# Fitting an antibody to the strands of a DUF4945 domain

A surface made of strands and short loops poses a chemical problem: nonpolar side chains lie among charges, hydroxyls and backbone groups. A binder has to cover the former without leaving the latter short of partners. Here that surface belonged to a DUF4945 domain-containing protein from Chitinophaga, and the binder was an antibody Fv.

Target: MKKIWIVFAVLLCCGACRKADIADKPGVSLPPVTNLALTAKDAGHVTLSWQIPTAIPTEIQQPLSVSVEVTQIVSAMKTISLSTELLPGAPVTYEYTLPDAAATYHFTVKLVGNTKKVDVNYSGTVYSPGETVANK

Starting design: VH: QVQLKQSGPGLVQPSQSLSITCTVSGFSLTSYGVHWVRQSPGKGLEWLGVIWPVGQKHYNTPFTSRLSINKDNSKSQVFFKMNSLQSNDTAIYYCARTGYGEPFVLAYWGQGTLVTVSA VL: DILLTQSPVILSVSPGERVSFSCRASQSNNNAVHWYQQRTNGSPRLLIKYDDMLESGIPSRFSGSGSGTDFTLSINSVESEDIADYYCQQNHNFRLTFGAGTKLELK

Predicted complex (target, then binder):
Amino acid sequence: MKKIWIVFAVLLCCGACRKADIADKPGVSLPPVTNLALTAKDAGHVTLSWQIPTAIPTEIQQPLSVSVEVTQIVSAMKTISLSTELLPGAPVTYEYTLPDAAATYHFTVKLVGNTKKVDVNYSGTVYSPGETVANK
Amino acid sequence: QVQLKQSGPGLVQPSQSLSITCTVSGFSLTSYGVHWVRQSPGKGLEWLGVIWPVGQKHYNTPFTSRLSINKDNSKSQVFFKMNSLQSNDTAIYYCARTGYGEPFVLAYWGQGTLVTVSA
Amino acid sequence: DILLTQSPVILSVSPGERVSFSCRASQSNNNAVHWYQQRTNGSPRLLIKYDDMLESGIPSRFSGSGSGTDFTLSINSVESEDIADYYCQQNHNFRLTFGAGTKLELK
């Protein structure tokens, strides 16, 4: 079986079309995933991979979840959110089949965790900053 | 010239299955998705599902248990099958091709297939 | 699901008049709206994609605008061939939804 590995460049454009960084409760935050990469098996199938940092605040329940948002980029000024999927169990890979490989897709990956203690003055759900890669 | 030609029309008895073939020309099924949409007086235009270029399918939730979309890229044919038809499934059924790199834009439509389910 | 509400149900105008079709989404999404024309006994025909982008081969008298929850299709000078039903469409979570349509008729 012939495998074609297409490695796309990592985009350093952080959050230009998705500035959703909301300040969490003071002293409780999640680090972003590291080494986020996208590898294409073929034009229509991609695999995302990342690393989860070891320094997770003890206030956060583990295992973490991972949020993957898929956005279609129509132009510099028009983006369309296609889906957001919450992956339980702290996975480090994600398989995705592109609806149409001719389109440009951004994938934004965030860690998601819940605080162990419920505090009615603060959200119990904490999101990391997003890291983004594209299929092209 | 892009064309989508549909088989039909059909008179279907209750609980029977519907099969429609969409034969395409002027493009490759490996490059474009094909959606299915039906139109009825009571529900208007209703999206049923899609088959993507690589063969992945996505069905509208109410239809997941009775809808099957398949294709044969070499014959340029998309096959629509829906089981257990009821009278409220009476509609015109369309296949439609996406735009290039525009997976949710329905750029070209078939002529439609009128399907009547006996009451 | 995001509902698309089209208004009015029927537009009656004289030839040469400007007409506007309204499409309102039940909630804001990051998706765009696309517009289709359907003549009697015909299939839908794409007119406008992504709110305001005119499809190739569509007369320039057609235009689109809007964002958020409010979207508009306009014909700046109605012609007799424009007699048709007009539908807006969006997608959310890979599901496509359509408005109920607006019928354009000439007075």

All structures and binding effects below were model predictions, and experiments might show otherwise. Numbering ran sequentially along each chain. Each trial mutated the working design, meaning the best so far, and was compared with it.

## CDR-H2, CDR-H3 and the light-chain loops

In trial 1, following heavy-chain Q56T and light-chain N30L, the complex showed essentially unchanged predicted binding. Threonine in CDR-H2 lay against target T97 as glutamine had, and leucine in CDR-L1 only grazed target T79, I80 and S81, like asparagine before it. Heavy-chain V54 lost its contact with target H45. The added hydrocarbon had found little to cover, and neither mutation was kept.

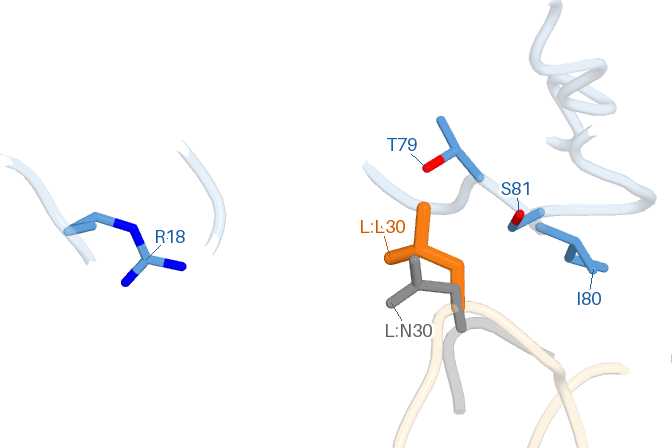
Light-chain N30L near target T79, I80 and S81, with the old side chain gray, the new one orange and target residues blue. These views use one predicted model apiece and draw its polar contacts as dashes; the text goes by what most predictions agree on, which may be fewer bonds.

Trial 2, with heavy-chain V54N and P103H, gave a far weaker predicted hit than the working design. Valine had rested against target H45, and the CDR-H3 proline against target P99 and D100, but the variant could not be placed reliably. Both replacements were more polar, and losing proline may have loosened the loop, though the two effects could not be separated.

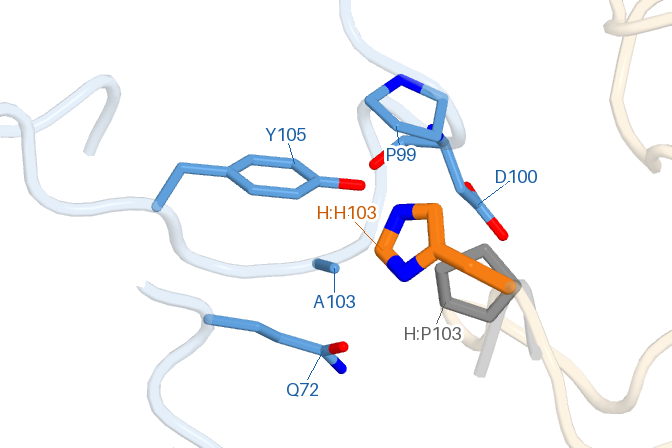
Heavy-chain P103H, laid onto the earlier pose, with target Q72, P99 and D100.

In trial 3, light-chain H92Y moved modelled binding neither up nor down. The CDR-L3 histidine had made no consistent contact, and the larger tyrosine merely brushed target S81 and L82, apparently burying too little to matter. The starting design stayed in place.

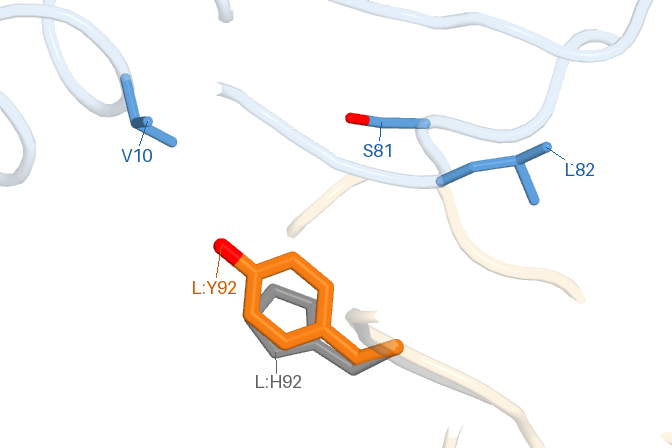
Light-chain H92Y near target S81 and L82, with the old binder laid onto the new pose.

Following light-chain Y50H and F94Y in trial 4, the complex showed impaired predicted binding. The CDR-L2 tyrosine had covered target V74, K78 and I80, whereas histidine held V74 and made a backbone hydrogen bond to K78. Tyrosine at 94 retained phenylalanine's contacts with target L82, S83, Y96 and P99 and hydrogen-bonded to S83 and Y96. Light-chain N31 also bonded to the target S81 backbone. New hydrogen bonds must repay the cost of displacing water, and these perhaps could not also offset the lost nonpolar cover.

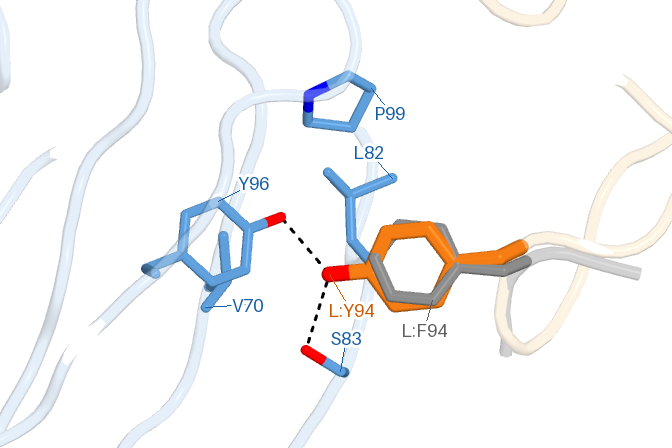
Light-chain F94Y with target L82, S83, Y96 and P99.

## CDR-H2 and CDR-L3 around target P99 and L82

Trial 5, with heavy-chain W52F, gave a stronger predicted hit and became the working design. Both aromatic side chains lay against target P99, so the contacts alone did not explain the gain. Proline rings pair well with aromatic faces, and the smaller phenyl ring may have fitted more easily.

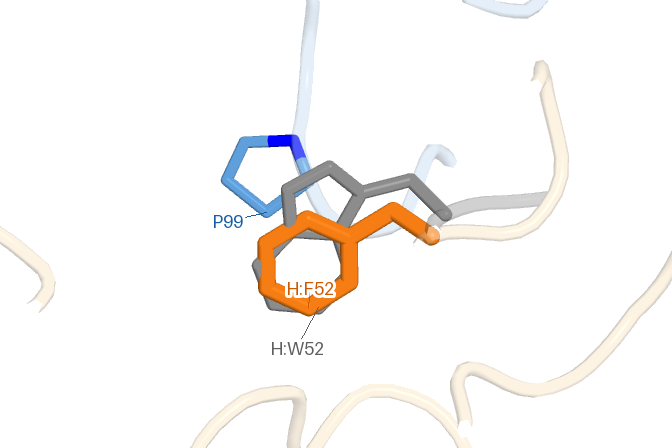
Heavy-chain W52F beside target P99.

In trial 6, heavy-chain V54I and light-chain H92Y moved modelled binding upward, and both were carried forward. Isoleucine, a carbon longer than valine, reached target G44 as well as H45. Where histidine had been disengaged, tyrosine now lay across target L82 and S83 and hydrogen-bonded to the T84 backbone. Light-chain N30 paired backbone to backbone with target S81, and light-chain M53 met target V74, although light-chain Y50 left target K78. H92Y had been neutral alone on the starting design, so the gain could have come from V54I or from the combination.

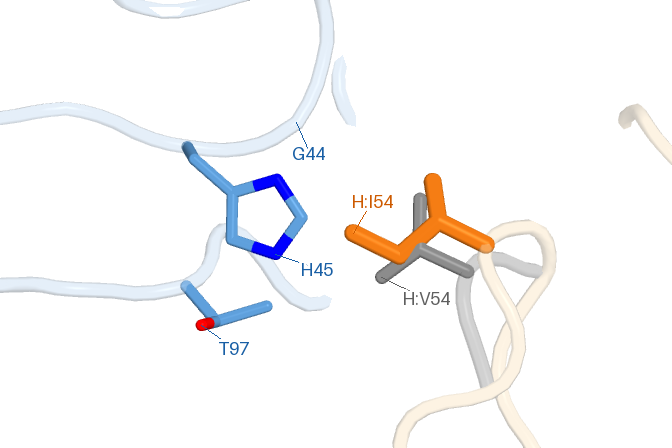
Heavy-chain V54I with target G44, H45 and T97.

## CDR-L2 and the neighboring loops

Following heavy-chain S31A and light-chain Y50S in trial 7, the complex showed severely impaired predicted binding. Position 31 in CDR-H1 only skimmed target D100 with either side chain. Serine at 50 gave up tyrosine's cover of target V74 and I80, leaving a backbone hydrogen bond to K78. Y50S was the likelier cause: as with histidine in trial 4, a smaller, more polar residue had uncovered I80.

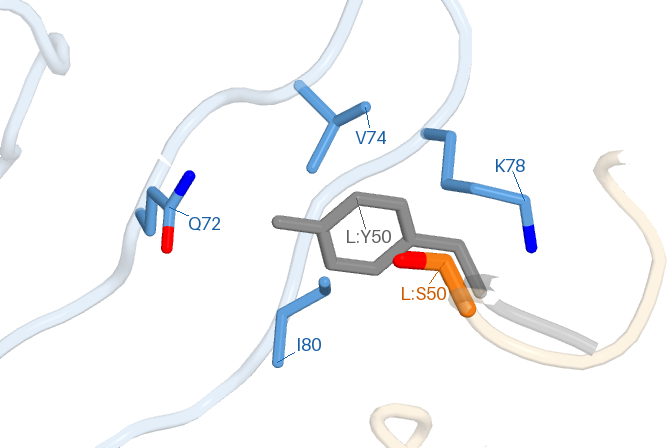
Light-chain Y50S with target V74, K78 and I80.

Trial 8, with light-chain N29D, gave a comparable predicted hit and was not adopted. Asparagine had no lasting contact, and aspartate came only fleetingly near target S81. A charge at this margin could presumably remain in water at little cost.

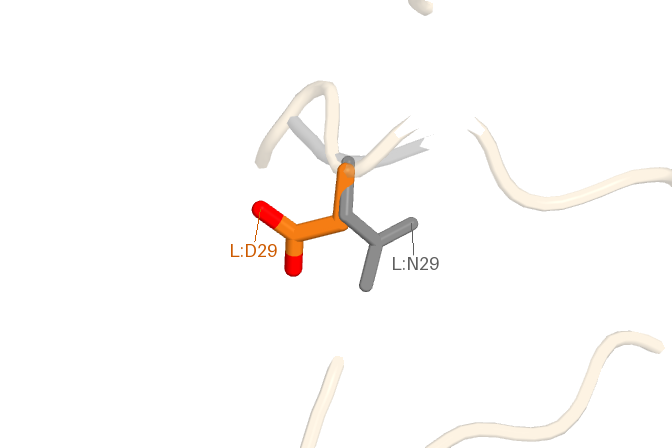
Light-chain N29D, with no target residue close enough to be drawn.

In trial 9, heavy-chain F52I and light-chain D51K moved modelled binding sharply downward. Isoleucine only grazed target T97, L98 and P99, losing the ring's firm contact with P99. Light-chain D51 had formed a salt bridge with target K78, and lysine instead put like charges together. Light-chain D52 took over the bridge, light-chain Y50 regained K78, and heavy-chain Q56 hydrogen-bonded to target T97, but these adjustments did not compensate. Either mutation could have caused the decline.

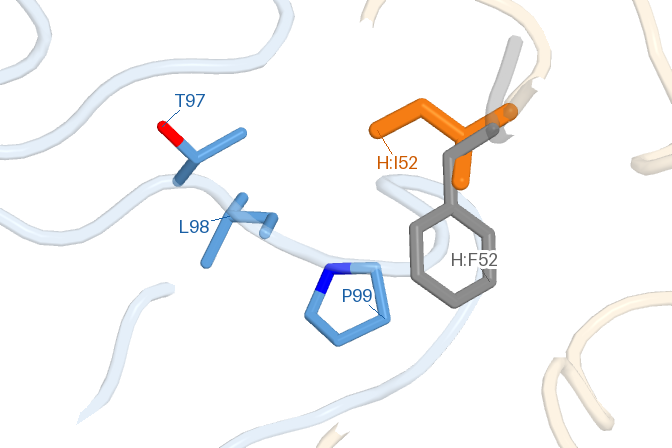
Heavy-chain F52I with target T97, L98 and P99.

## The rings facing target Y96 and P99

Following light-chain F94G in trial 10, the complex showed greatly impaired predicted binding. In the working design, this phenylalanine had leaned on target Y96, while glycine scarcely reached target L82. Light-chain N30, A32 and M53 also lost their holds on target S81, I80 and V74, respectively, though light-chain D52 gained a salt bridge to target K78. Such widespread losses from one mutation suggested that F94 helped seat the whole light chain.

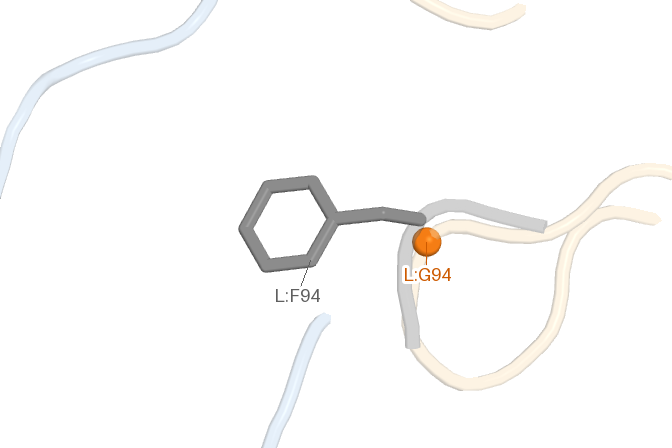
Light-chain F94G, with the old binder laid onto the new pose and no target residue close enough to be drawn.

Trial 11, with heavy-chain F52K and P103T, gave a much weaker predicted hit. Both original rings had met target P99, with the proline also against D100, and without them no dependable binding arrangement emerged. Charged lysine and polar threonine were plausibly poor substitutes around a nonpolar ring, but their shares of the loss were unknown.

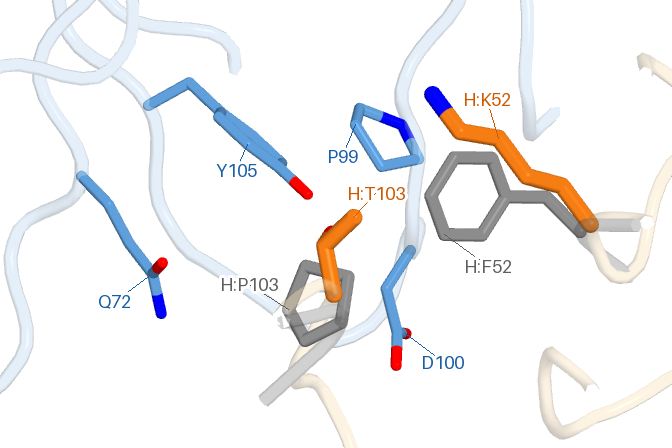
Heavy-chain P103T and F52K, laid onto the earlier pose, with target Q72, P99, D100 and Y105.

## Contacts with target T97 and the T79–T84 stretch

In trial 12, heavy-chain Q56G left modelled binding about level and was not kept. Glycine retained just a trace of glutamine's contact with target T97. Elsewhere, light-chain N30 hydrogen-bonded to the target T79 backbone, light-chain Y92 bonded to target T84, and light-chain N93 met target S83. Either Q56 contributed little or these contacts made up for it.

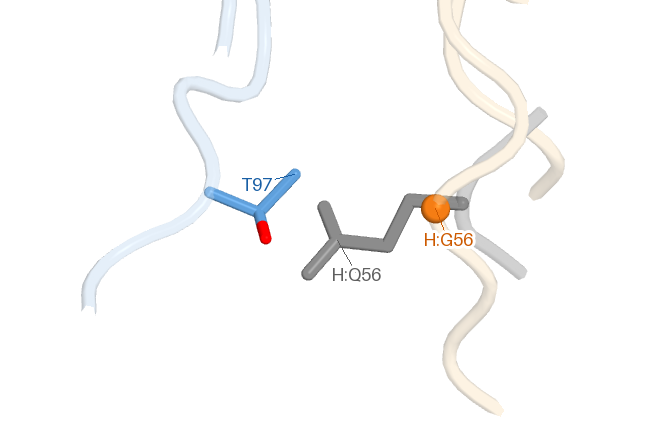
Heavy-chain Q56G beside target T97.

Following heavy-chain Q56G and light-chain N93G in trial 13, the complex showed impaired predicted binding. Position 56 disengaged from target T97, and position 93 lost its backbone-to-backbone hydrogen bond with target L82. Light-chain N30, A32 and Y92 let go of target S81, I80 and L82, respectively, while light-chain Y50 regained target K78. Since Q56G alone had been neutral, N93G was implicated. Glycine could still form backbone bonds in principle, but its flexibility probably unsettled CDR-L3.

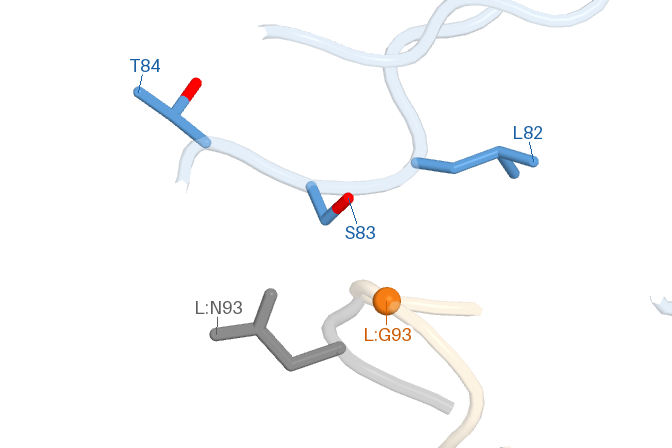
Light-chain N93G with target L82, S83 and T84.

## CDR-H3, CDR-L3 and CDR-L1

Trial 14, with heavy-chain P103Y and light-chain F94L, gave a far weaker predicted hit. The originals had touched target P99 and D100, and target Y96, respectively; the variant's placement was too uncertain for contacts to be read. Tyrosine may have crowded the proline's site, and leucine lacked a flat face for Y96. All three replacements of P103 accompanied large losses, but always alongside another mutation.

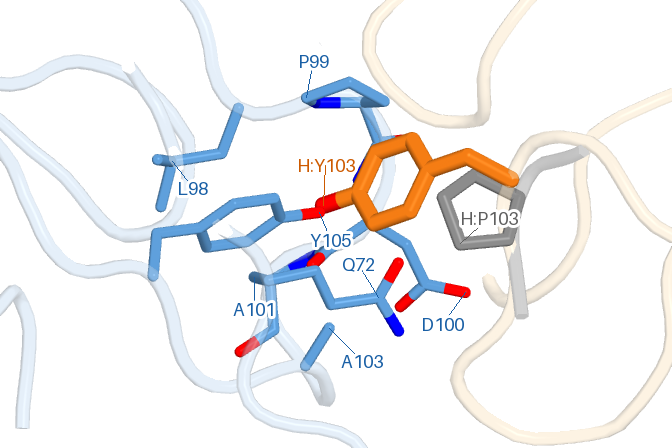
Heavy-chain P103Y, laid onto the earlier pose, with target Q72, P99, D100 and Y105.

In trial 15, light-chain N30D and N93D moved modelled binding downward. Position 93 kept its backbone bond to target L82, but position 30 lost its bond to S81 and only skimmed T79, I80 and S81. Light-chain M53 left target V74, and light-chain Y92 left target L82 and S83. Aspartate resembles asparagine in shape but carries a charge and lacks the side-chain donor, which may have suited this uncharged stretch poorly.

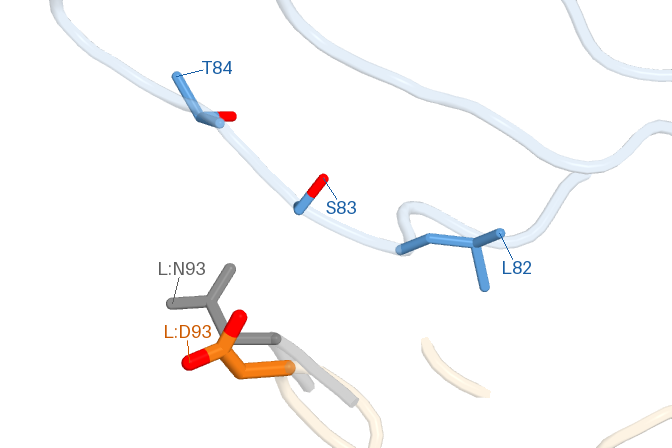
Light-chain N93D with target L82, S83 and T84.

Following heavy-chain F104L and light-chain F94H in trial 16, the complex showed strongly impaired predicted binding. F104 had spanned target L82 and P99, whereas leucine hardly reached L82. Histidine at 94 stayed against target Y96 and added a hydrogen bond to it. As in trial 4, a polar ring there did not rescue a variant that had lost nonpolar contact elsewhere, though neither mutation could be blamed alone.

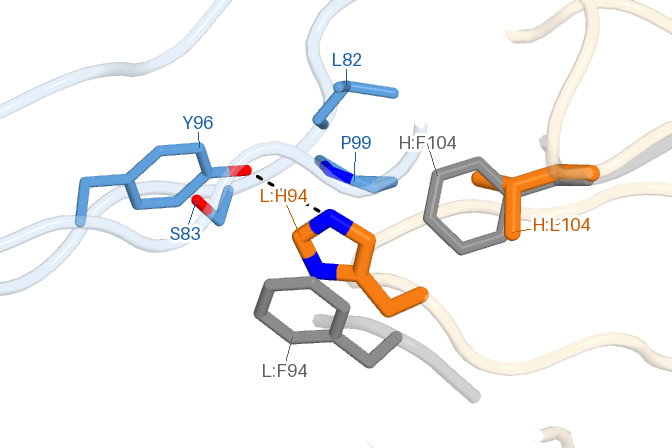
Light-chain F94H and heavy-chain F104L with target L82, S83, Y96 and P99.

Trial 17, with light-chain N31I and N91A, gave a stronger predicted hit, and both were kept. Isoleucine lost asparagine's faint contact with target I80 and S81, while position 91 remained only marginally near target L82. The gains lay with their neighbors: light-chain N30 hydrogen-bonded to the target T79 backbone, Y92 bonded to target T84, and N93 met target S83. Removing two amides may have helped the loops settle, but the same contacts had appeared in neutral trial 12, so they did not fully explain the result.

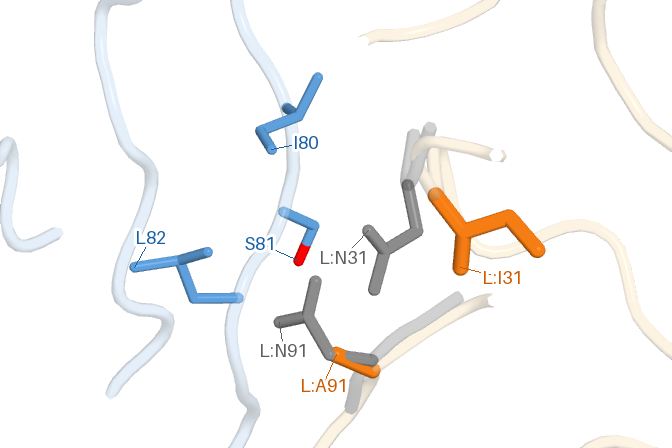
Light-chain N31I and N91A with target I80, S81 and L82.

## The interface as a whole

The best design overall came from trial 17 and carried heavy-chain W52F and V54I with light-chain N31I, N91A and H92Y. Its predicted binding was far better than the start's, and its interface was modelled with confidence.

Final design: VH: QVQLKQSGPGLVQPSQSLSITCTVSGFSLTSYGVHWVRQSPGKGLEWLGVIFPIGQKHYNTPFTSRLSINKDNSKSQVFFKMNSLQSNDTAIYYCARTGYGEPFVLAYWGQGTLVTVSA VL: DILLTQSPVILSVSPGERVSFSCRASQSNNIAVHWYQQRTNGSPRLLIKYDDMLESGIPSRFSGSGSGTDFTLSINSVESEDIADYYCQQAYNFRLTFGAGTKLELK

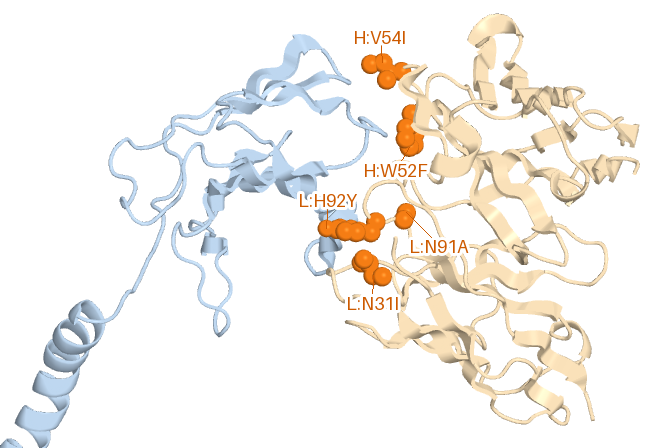
The final complex, with the target pale blue, the binder pale orange and side chains that differ from the start shown as orange spheres.

On the heavy chain, the predictions favored rings around target P99: phenylalanine at 52 and, with less direct evidence, proline at 103 and phenylalanine at 104, which also covered target L82. Isoleucine at 54 suited target G44 and H45, while 56 tolerated smaller residues. Y100 against target A102 and the G101 backbone bonds to target Q72 and D100 remained in place but were never tested.

On the light chain, they favored phenylalanine at 94 near target Y96 and P99, tyrosine at 50 over target V74 and I80, and an acid at 51 opposite target K78. Along target T79 to T84, the preferred combination was asparagine at 30 and 93 for backbone pairing, tyrosine at 92, and nonpolar residues at 31 and 91. The predictions argued against glycine at light-chain 93 or 94, paired acids at 30 and 93, a positive charge facing target K78, and giving up nonpolar cover in exchange for extra hydrogen bonds.